The target is a VapC family toxin of a type II toxin-antitoxin system, from Acidobacteriaceae.

Target sequence: MRVLLDTQVVYIAAGLGGTELPKNVREVMQDPGTESCLSSASVMEIAIKNVLSEAHTRQAVLDLRVTIIPFEPRHAYRLFSLPPHHRDPFDRMLIATALAEDVPLASGDRVFRRYKGLQVLWR

Starting nanobody, numbered sequentially along the chain: QVQLQESGGGLVQAGGSLRLSCAASGTTLSIYHAGWYRQAPGKEREFVATITFVGITKYADSVKGRFTISRDNAKNTVYLQMNSLKPEDTAVYYCAVGWVGYDPNKGNFDYWGQGTQVTVSS

Predicted structure:
Amino acid sequence: MRVLLDTQVVYIAAGLGGTELPKNVREVMQDPGTESCLSSASVMEIAIKNVLSEAHTRQAVLDLRVTIIPFEPRHAYRLFSLPPHHRDPFDRMLIATALAEDVPLASGDRVFRRYKGLQVLWR
Amino acid sequence: QVQLQESGGGLVQAGGSLRLSCAASGTTLSIYHAGWYRQAPGKEREFVATITFVGITKYADSVKGRFTISRDNAKNTVYLQMNSLKPEDTAVYYCAVGWVGYDPNKGNFDYWGQGTQVTVSS
């Protein structure tokens, strides 16, 4: 099973969120049959918002055994059909990626549930 | 299956130093947050220090500047360096580890050690 992680999941895992990941997200991420994915757009978001250092971000990617999905033209073209429920370009890039890859998105953002065809993992 | 073994406790004079170690078996600590907690007789267990899997640290106000938490993932071990010890630091010290999806600041850790006694004499 492949799952795309919202950027906030990395922050929570690093101990910065002041909260815990919900049980279903923890179970999915700990399952050896799961491929946890992070978009390169999320790496860019971390860098721009300066929430984690580059060194901490690289360590998190390595230790969590996350697969980086490059943000590609096919993800970008998916944005043209995306309803305007979000204004944040990083959120829109993640949704477009999850829809184009046909994978669940792990995120606590309740607005993500408004997108048809997007499976959101958060309980 | 994961087991934590603390060591390095003992009796020390006020102003002295101790280094506590917490060795893990049954897993690799690299994807775990770690923490040290302590419990004096008749008191509730209290937070001492945490270190996230990426190395971000946090300390109780009562130990800031005197205690240092660290980790050595190659040795699968977490440390607590305790300097300038005071009689009020006397307690059983517990190491704890939790998978990265838990909040280390809430004390919701998967595994706890058995504890090691630290006694600081005046």

Every structure here is predicted, and every binding outcome is computed from those structures rather than measured.

## Mutant 1: F53L+V54G+Y102H

In the F53L+V54G+Y102H mutant, the predicted interaction is weaker than in the template, the best design so far and at present the starting nanobody. In the template's CDR2 loop, Phe53 lies against target Ala13, Ala14, Ala60, Asp63 and Leu64, while Val54 touches target His56 and Ala60. In CDR3, Tyr102 rests on target Glu20 and Arg26. All three side chains shrink, which may cost packing, but the mutant has no reliable pose in which to check.

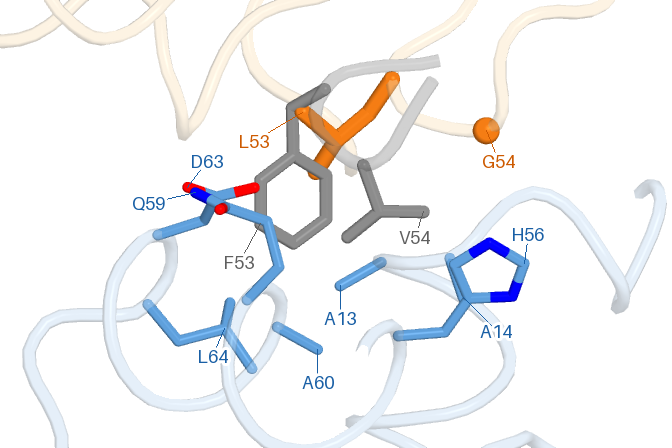
F53L and V54G near target Ala13, Ala14, Ala60 and Leu64, with old side chains gray, new ones orange and target residues blue. These views use one predicted model apiece and draw its polar contacts as dashes; the text counts only contacts that most of the models share.

## Mutant 2: F53Y+V54T+Y102S

According to the prediction, F53Y+V54T+Y102S binds worse than the template. Binder Tyr53 and Thr54 roughly preserve the old shapes but bring hydroxyls to a largely nonpolar patch, where burial without a hydrogen-bond partner would be costly. Ser102 gives up the ring that meets target Glu20 and Arg26. Either effect could matter, though the new contacts are uncertain.

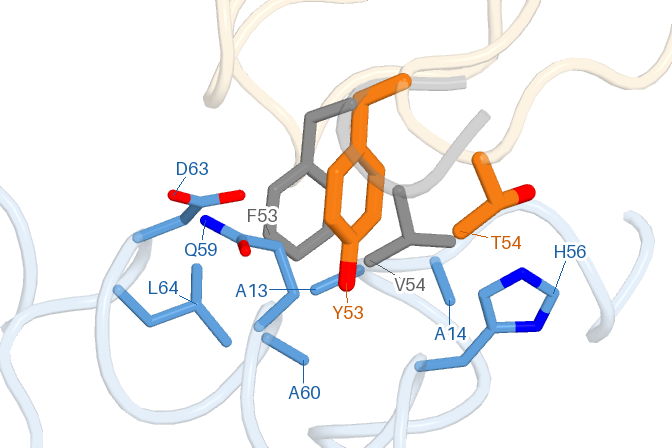
F53Y and V54T beside target Ala14, His56, Ala60 and Asp63.

## Mutant 3: I31R+G101R+Y102R

The computed affinity of I31R+G101R+Y102R trails that of the template. Binder Ile31 originally touches target Asp63, and Gly101 makes a backbone-to-backbone hydrogen bond with target Leu21. Such a bond brings two main chains close together, perhaps too close to accommodate arginine. The mutant cannot be placed confidently, and no single arginine can be blamed.

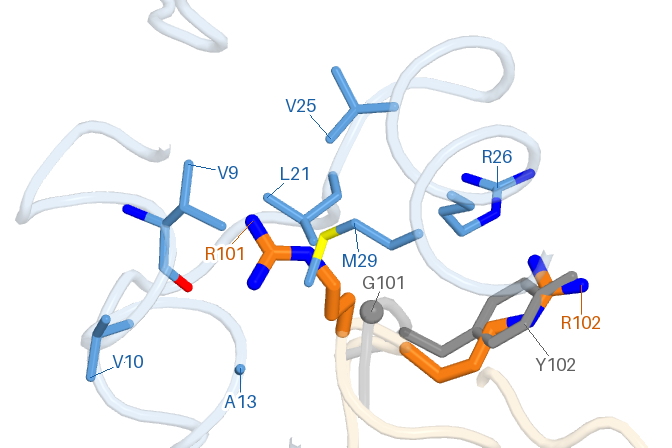
G101R and Y102R laid onto the template's pose, near target Ala13, Leu21, Arg26 and Met29.

## Mutant 4: G101N+N105Y

With G101N+N105Y, the modelled interaction is weakened. Binder Asn105 only grazes target Gly15, so it has little contact to lose, whereas Gly101 holds the backbone bond to target Leu21. No dependable pose emerges. Suspicion falls on losing glycine, which can adopt backbone angles that other residues resist, although the bulky tyrosine may contribute.

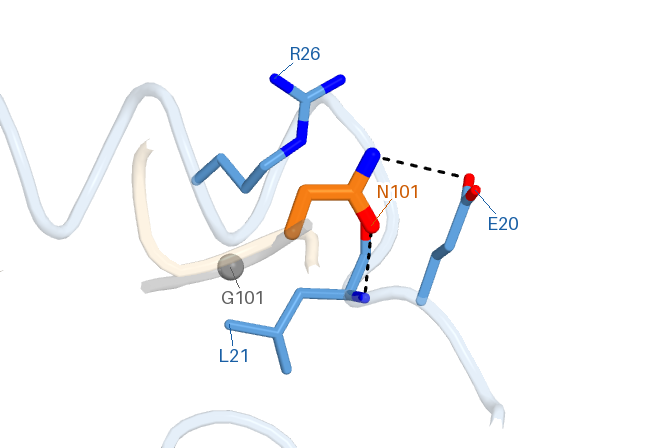
G101N beside target Glu20, Leu21 and Arg26.

## Mutant 5: I31T+V100A

The I31T+V100A mutant is predicted to bind better than the template, and becomes the new template. Binder Thr31, in CDR1, keeps the contact with target Asp63 and adds Leu64. Ala100 still touches target Ala13, suggesting that a methyl group is enough there. Elsewhere, binder Asp103 loses its backbone hydrogen bond to target Glu20, and binder Asn108 stops packing against that residue. These contacts do not clearly explain the gain.

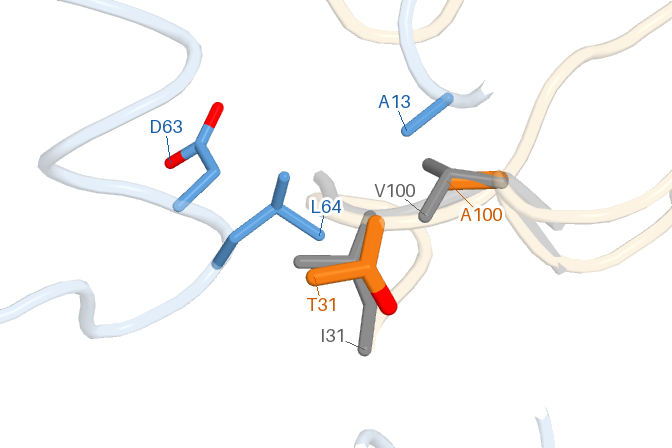
V100A and I31T with target Ala13, Asp63 and Leu64.

## Mutant 6: F53L+Y102R+D103N

The expected affinity of F53L+Y102R+D103N exceeds that of the template, and all three substitutions carry forward. Binder Leu53 covers less than phenylalanine, retaining target Ala14 and Leu64, and binder Thr31 loses its packing. Arg102, however, forms a salt bridge with target Glu20, despite sitting near the target's positive Arg26. Binder Asn103 hydrogen-bonds to the backbone of target Gly18 and uses its own backbone to bond with Glu20.

Adding a positive charge and removing a negative one plausibly suits this glutamate. Notice that F53L and Y102R each appeared in an earlier losing mutant: a combined result is no verdict on each part.

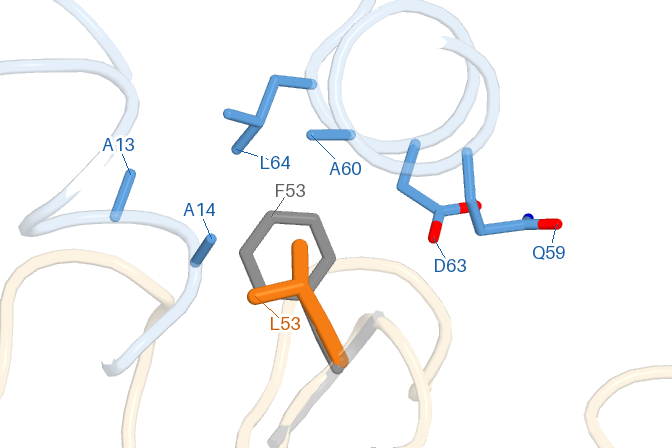
F53L among target Ala13, Ala14, Ala60, Asp63 and Leu64.

## Mutant 7: L53F+W99Y+A100I

In L53F+W99Y+A100I, the predicted interaction is greatly weakened. Binder Phe53 recovers its original broad contacts, and Ile100 reaches beyond target Ala13 to Met29 and Leu64. But where binder Trp99 spans target Arg26, Met29 and Gln30, tyrosine meets only Gln30. Losing the large indole against this helix may outweigh the added contacts, or the larger residues at 53 and 100 may fit poorly together.

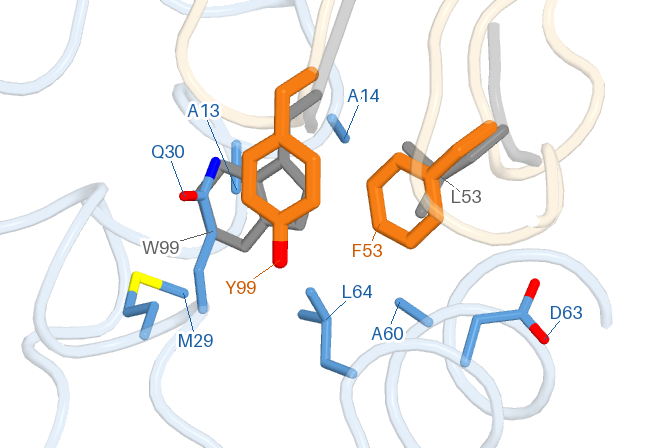
L53F and W99Y with target Ala13, Met29, Gln30 and Leu64.

## Mutant 8: A100V+G101H

According to the prediction, A100V+G101H binds far worse than the template. Binder Val100 restores the starting residue opposite target Ala13, while His101 puts a ring at the backbone contact with target Leu21. The new arrangement is unresolved. Since valine is compatible with the starting pose, histidine seems the likelier source of disruption.

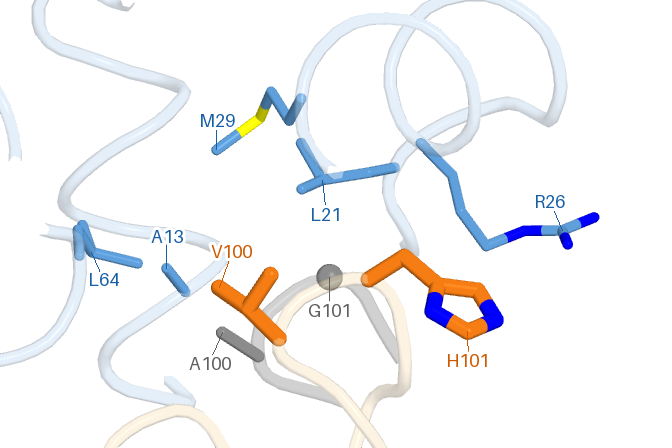
G101H and A100V near target Ala13, Leu21, Arg26 and Met29.

## Mutant 9: V54I+G101I+K106R

The modelled affinity of V54I+G101I+K106R falls far below the template's. The pose shifts, and binder Ile101 loses the bond to target Leu21, merely brushing Gly15 and Gly18. Binder Ile54 leaves target His56 and Gln59 and picks up Ala13, Asp63 and Leu64, while Arg106 lacks even lysine's faint touch on target Gly18.

Binder Thr31 gains a hydrogen bond to target Gln30, but His33 loses its bond to target Ala13, and Leu53 comes off target Leu64. Extra bulk at 54 or 101 may be pushing the nanobody into a poorer fit.

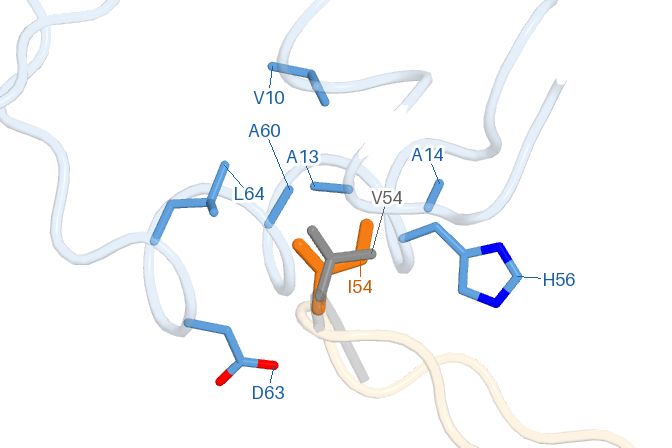
V54I with the old binder laid onto the new pose, near target Ala13, Ala14, Ala60 and Leu64.

## Mutant 10: Y32W+T52S+V54G

With Y32W+T52S+V54G, the computed interaction is much weaker. Binder Trp32 loses tyrosine's slight contact with target Gln30. Ser52 hydrogen-bonds to the backbone of target Ala14, which threonine only skims, and the Gly54 backbone bonds to target Asp63. Binder Arg71 also gains a salt bridge with Asp63, and Lys106 a bond to target Gly18.

Against this, valine's packing on target Ala14, His56, Gln59 and Ala60 disappears. New polar contacts must compete with water, and perhaps cannot repay the lost packing and a more flexible loop.

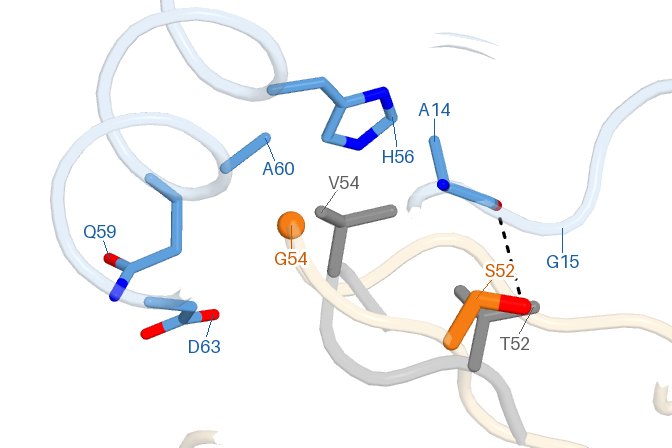
V54G and T52S beside target Ala14, Gly15, Ala60 and Asp63.

## Mutant 11: T52Y+W99Y+R102H

The T52Y+W99Y+R102H mutant is predicted to bind far worse than the template. Without a trustworthy pose, we can only reason from the old contacts. Binder Tyr52 needs much more room beside target Ala14 and Gly15, and Tyr99 offers less surface to the helix carrying target Met29. His102, shorter than arginine and mostly neutral, is unlikely to sustain the salt bridge with target Glu20.

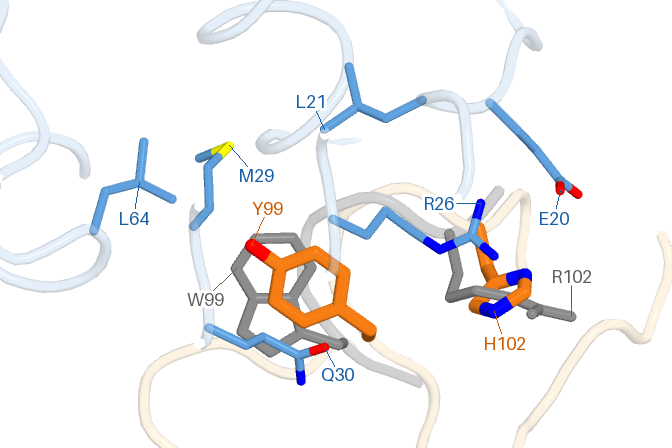
W99Y and R102H with target Glu20, Arg26, Met29 and Gln30.

## Mutant 12: T52L+L53E+R102I

The predicted affinity of T52L+L53E+R102I trails the template's by a wide margin. Binder Glu53 replaces a leucine lying on target Ala14 and Leu64, bringing negative charge to a nonpolar patch near target Asp63. Ile102 cannot form a salt bridge with target Glu20, and Leu52 adds bulk by target Gly15. These are plausible costs, but the mutant's placement is too uncertain to confirm them.

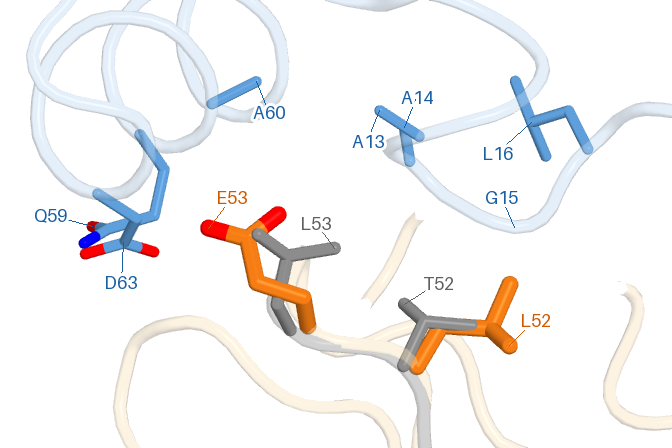
L53E and T52L laid onto the template's pose, near target Ala14, Gly15, Ala60 and Asp63.

## Mutant 13: S30F+A100S+N103H

In S30F+A100S+N103H, the modelled interaction is sharply weakened. Binder Phe30 puts a large ring where serine lightly touches target Asp63, and Ser100 brings a hydroxyl toward nonpolar target Ala13. His103 replaces the asparagine that bonds with target Gly18 and Glu20. No clear binding arrangement is found, so any of these could be responsible.

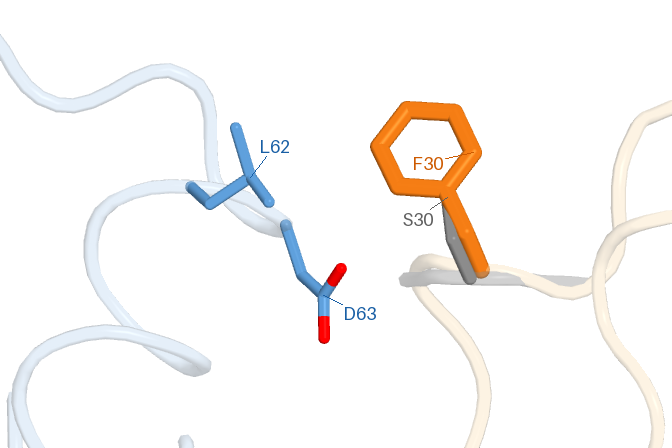
S30F laid onto the template's pose, beside target Leu62 and Asp63.

## Mutant 14: S30R+T52I+A100F

According to the prediction, S30R+T52I+A100F binds much worse than the template. Binder Arg30, like serine, only grazes target Asp63, forming no salt bridge. Ile52 settles against target Ala14, and Phe100 extends from target Ala13 to Leu21, Met29 and Leu64. Binder Leu53 and Lys106 gain contacts too, while His33 loses its packing on target Ala14 and Val54 leaves target Gln59. The contacts do not explain so large a drop, though strain from the added bulk is possible.

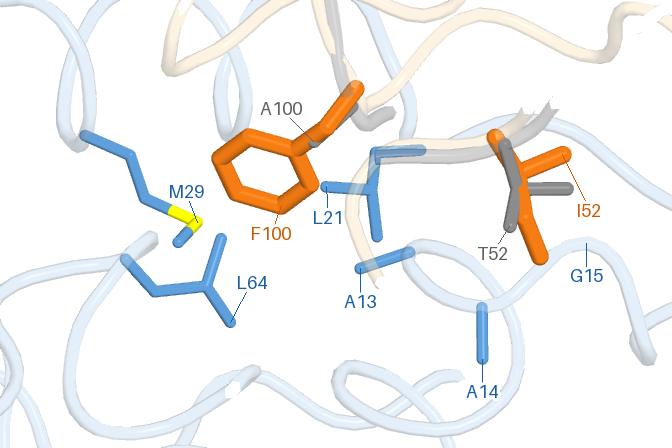
A100F and T52I among target Ala13, Ala14, Leu21, Met29 and Leu64.

## Mutant 15: S30D+T31V+G101F

The expected affinity of S30D+T31V+G101F lies far below the template's. Binder Ser30 and Thr31 both sit at the fringe of target Asp63, which an aspartate at 30 could repel. Phe101 again replaces the glycine bonded to target Leu21. The pose is uncertain, but the result fits the idea that position 101 has little tolerance for a side chain.

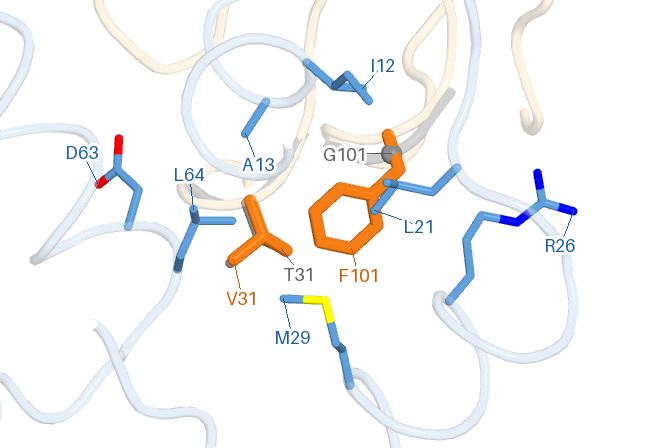
G101F and T31V with target Ala13, Leu21, Met29 and Asp63.

## Mutant 16: T52H+V54A+G98L

In T52H+V54A+G98L, the predicted interaction is strengthened, and this mutant becomes the template. Binder His52 turns threonine's glancing contact into packing on target Ala14 and Gly15, with a hydrogen bond to the Ala14 backbone. Ala54 covers less than valine but keeps target Ala60 and bonds through its backbone to Asp63. Leu98, like the glycine before it, makes no consistent target contact.

Nearby, binder Ser30 gains a bond to the backbone of target Asp63, and Leu53 adds target Ala13 and Ala60. Target Glu20 loses packing from binder Arg102 and Asn103 and a bond from Asn108. Mutant 10 makes similar hydrogen bonds from 52 and 54, so those alone seem insufficient. The difference may lie in the histidine ring, the alanine methyl or an indirect effect of Leu98.

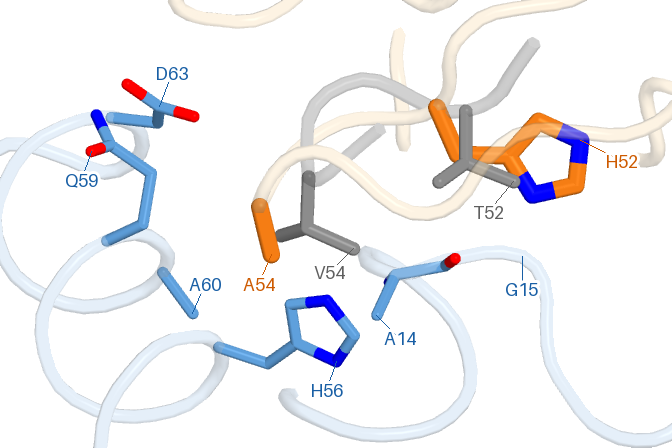
V54A and T52H beside target Ala14, Gly15, Ala60 and Asp63.

## Mutant 17: S30D+L53D+W99P

The S30D+L53D+W99P mutant is predicted to bind far worse than the template. Binder Ser30 and Leu53 both contact target Asp63, so aspartates would gather like charges there while sacrificing leucine's nonpolar packing. Pro99 removes the indole from target Arg26, Met29 and Gln30 and constrains the CDR3 backbone. With no reliable pose, these explanations remain inferences.

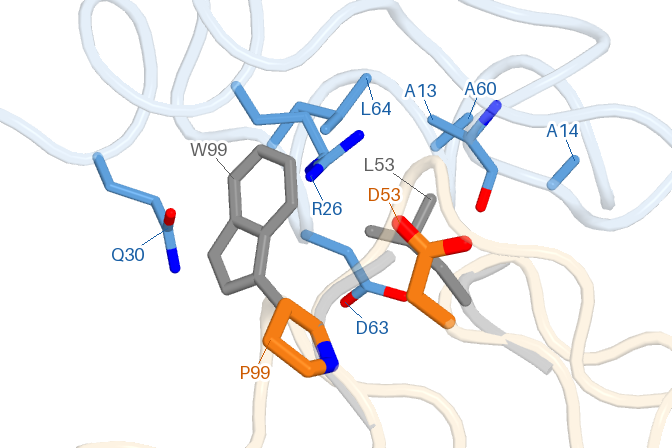
L53D and W99P laid onto the template's pose, near target Arg26, Gln30, Asp63 and Leu64.

## What the target asks of a binder

The best design overall is mutant 16, which carries I31T+T52H+F53L+V54A+G98L+V100A+Y102R+D103N. It has a confidently modelled interface and is predicted to bind far better than the starting nanobody.

Final sequence: QVQLQESGGGLVQAGGSLRLSCAASGTTLSTYHAGWYRQAPGKEREFVATIHLAGITKYADSVKGRFTISRDNAKNTVYLQMNSLKPEDTAVYYCAVLWAGRNPNKGNFDYWGQGTQVTVSS

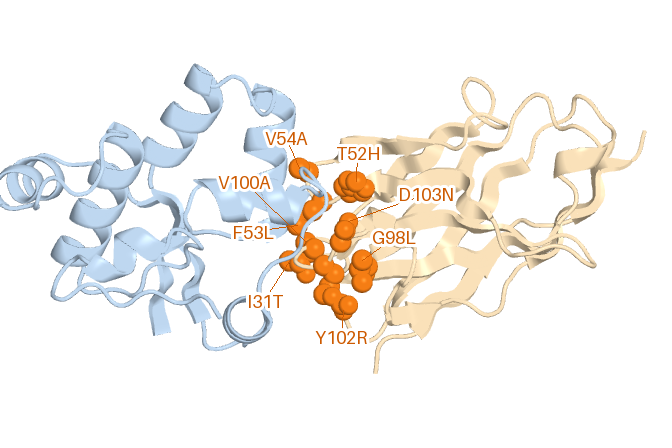
The whole final complex, with the target pale blue, the binder pale orange and side chains that differ from the start as orange spheres.

Because substitutions always come in groups here, preferences at single positions are inferred. In CDR2, the predictions favor compact, nonpolar coverage of the target's helices: binder Leu53 on target Ala13, Ala60 and Leu64, Ala54 on target Ala60, and the unvaried Ile56 on target Leu16 and His56. Binder His52 combines packing with a hydrogen bond at target Ala14. Target Asp63 is met by neutral hydrogen-bond partners, namely binder Ser30, the Ala54 backbone and framework Asn73.

In CDR3, the predictions favor a broad tryptophan at 99 across target Arg26, Met29 and Gln30, a small alanine at 100 against target Ala13, and glycine at 101 for the backbone bond to target Leu21. A positive Arg102 and a neutral, polar Asn103 suit the target loop around Glu20.

The predictions argue against any side chain at binder position 101, replacing Trp99, bulk at 100, glycine at 54, and acidic residues at 30 or 53. They favor a close fit with matched charges over simply adding contacts.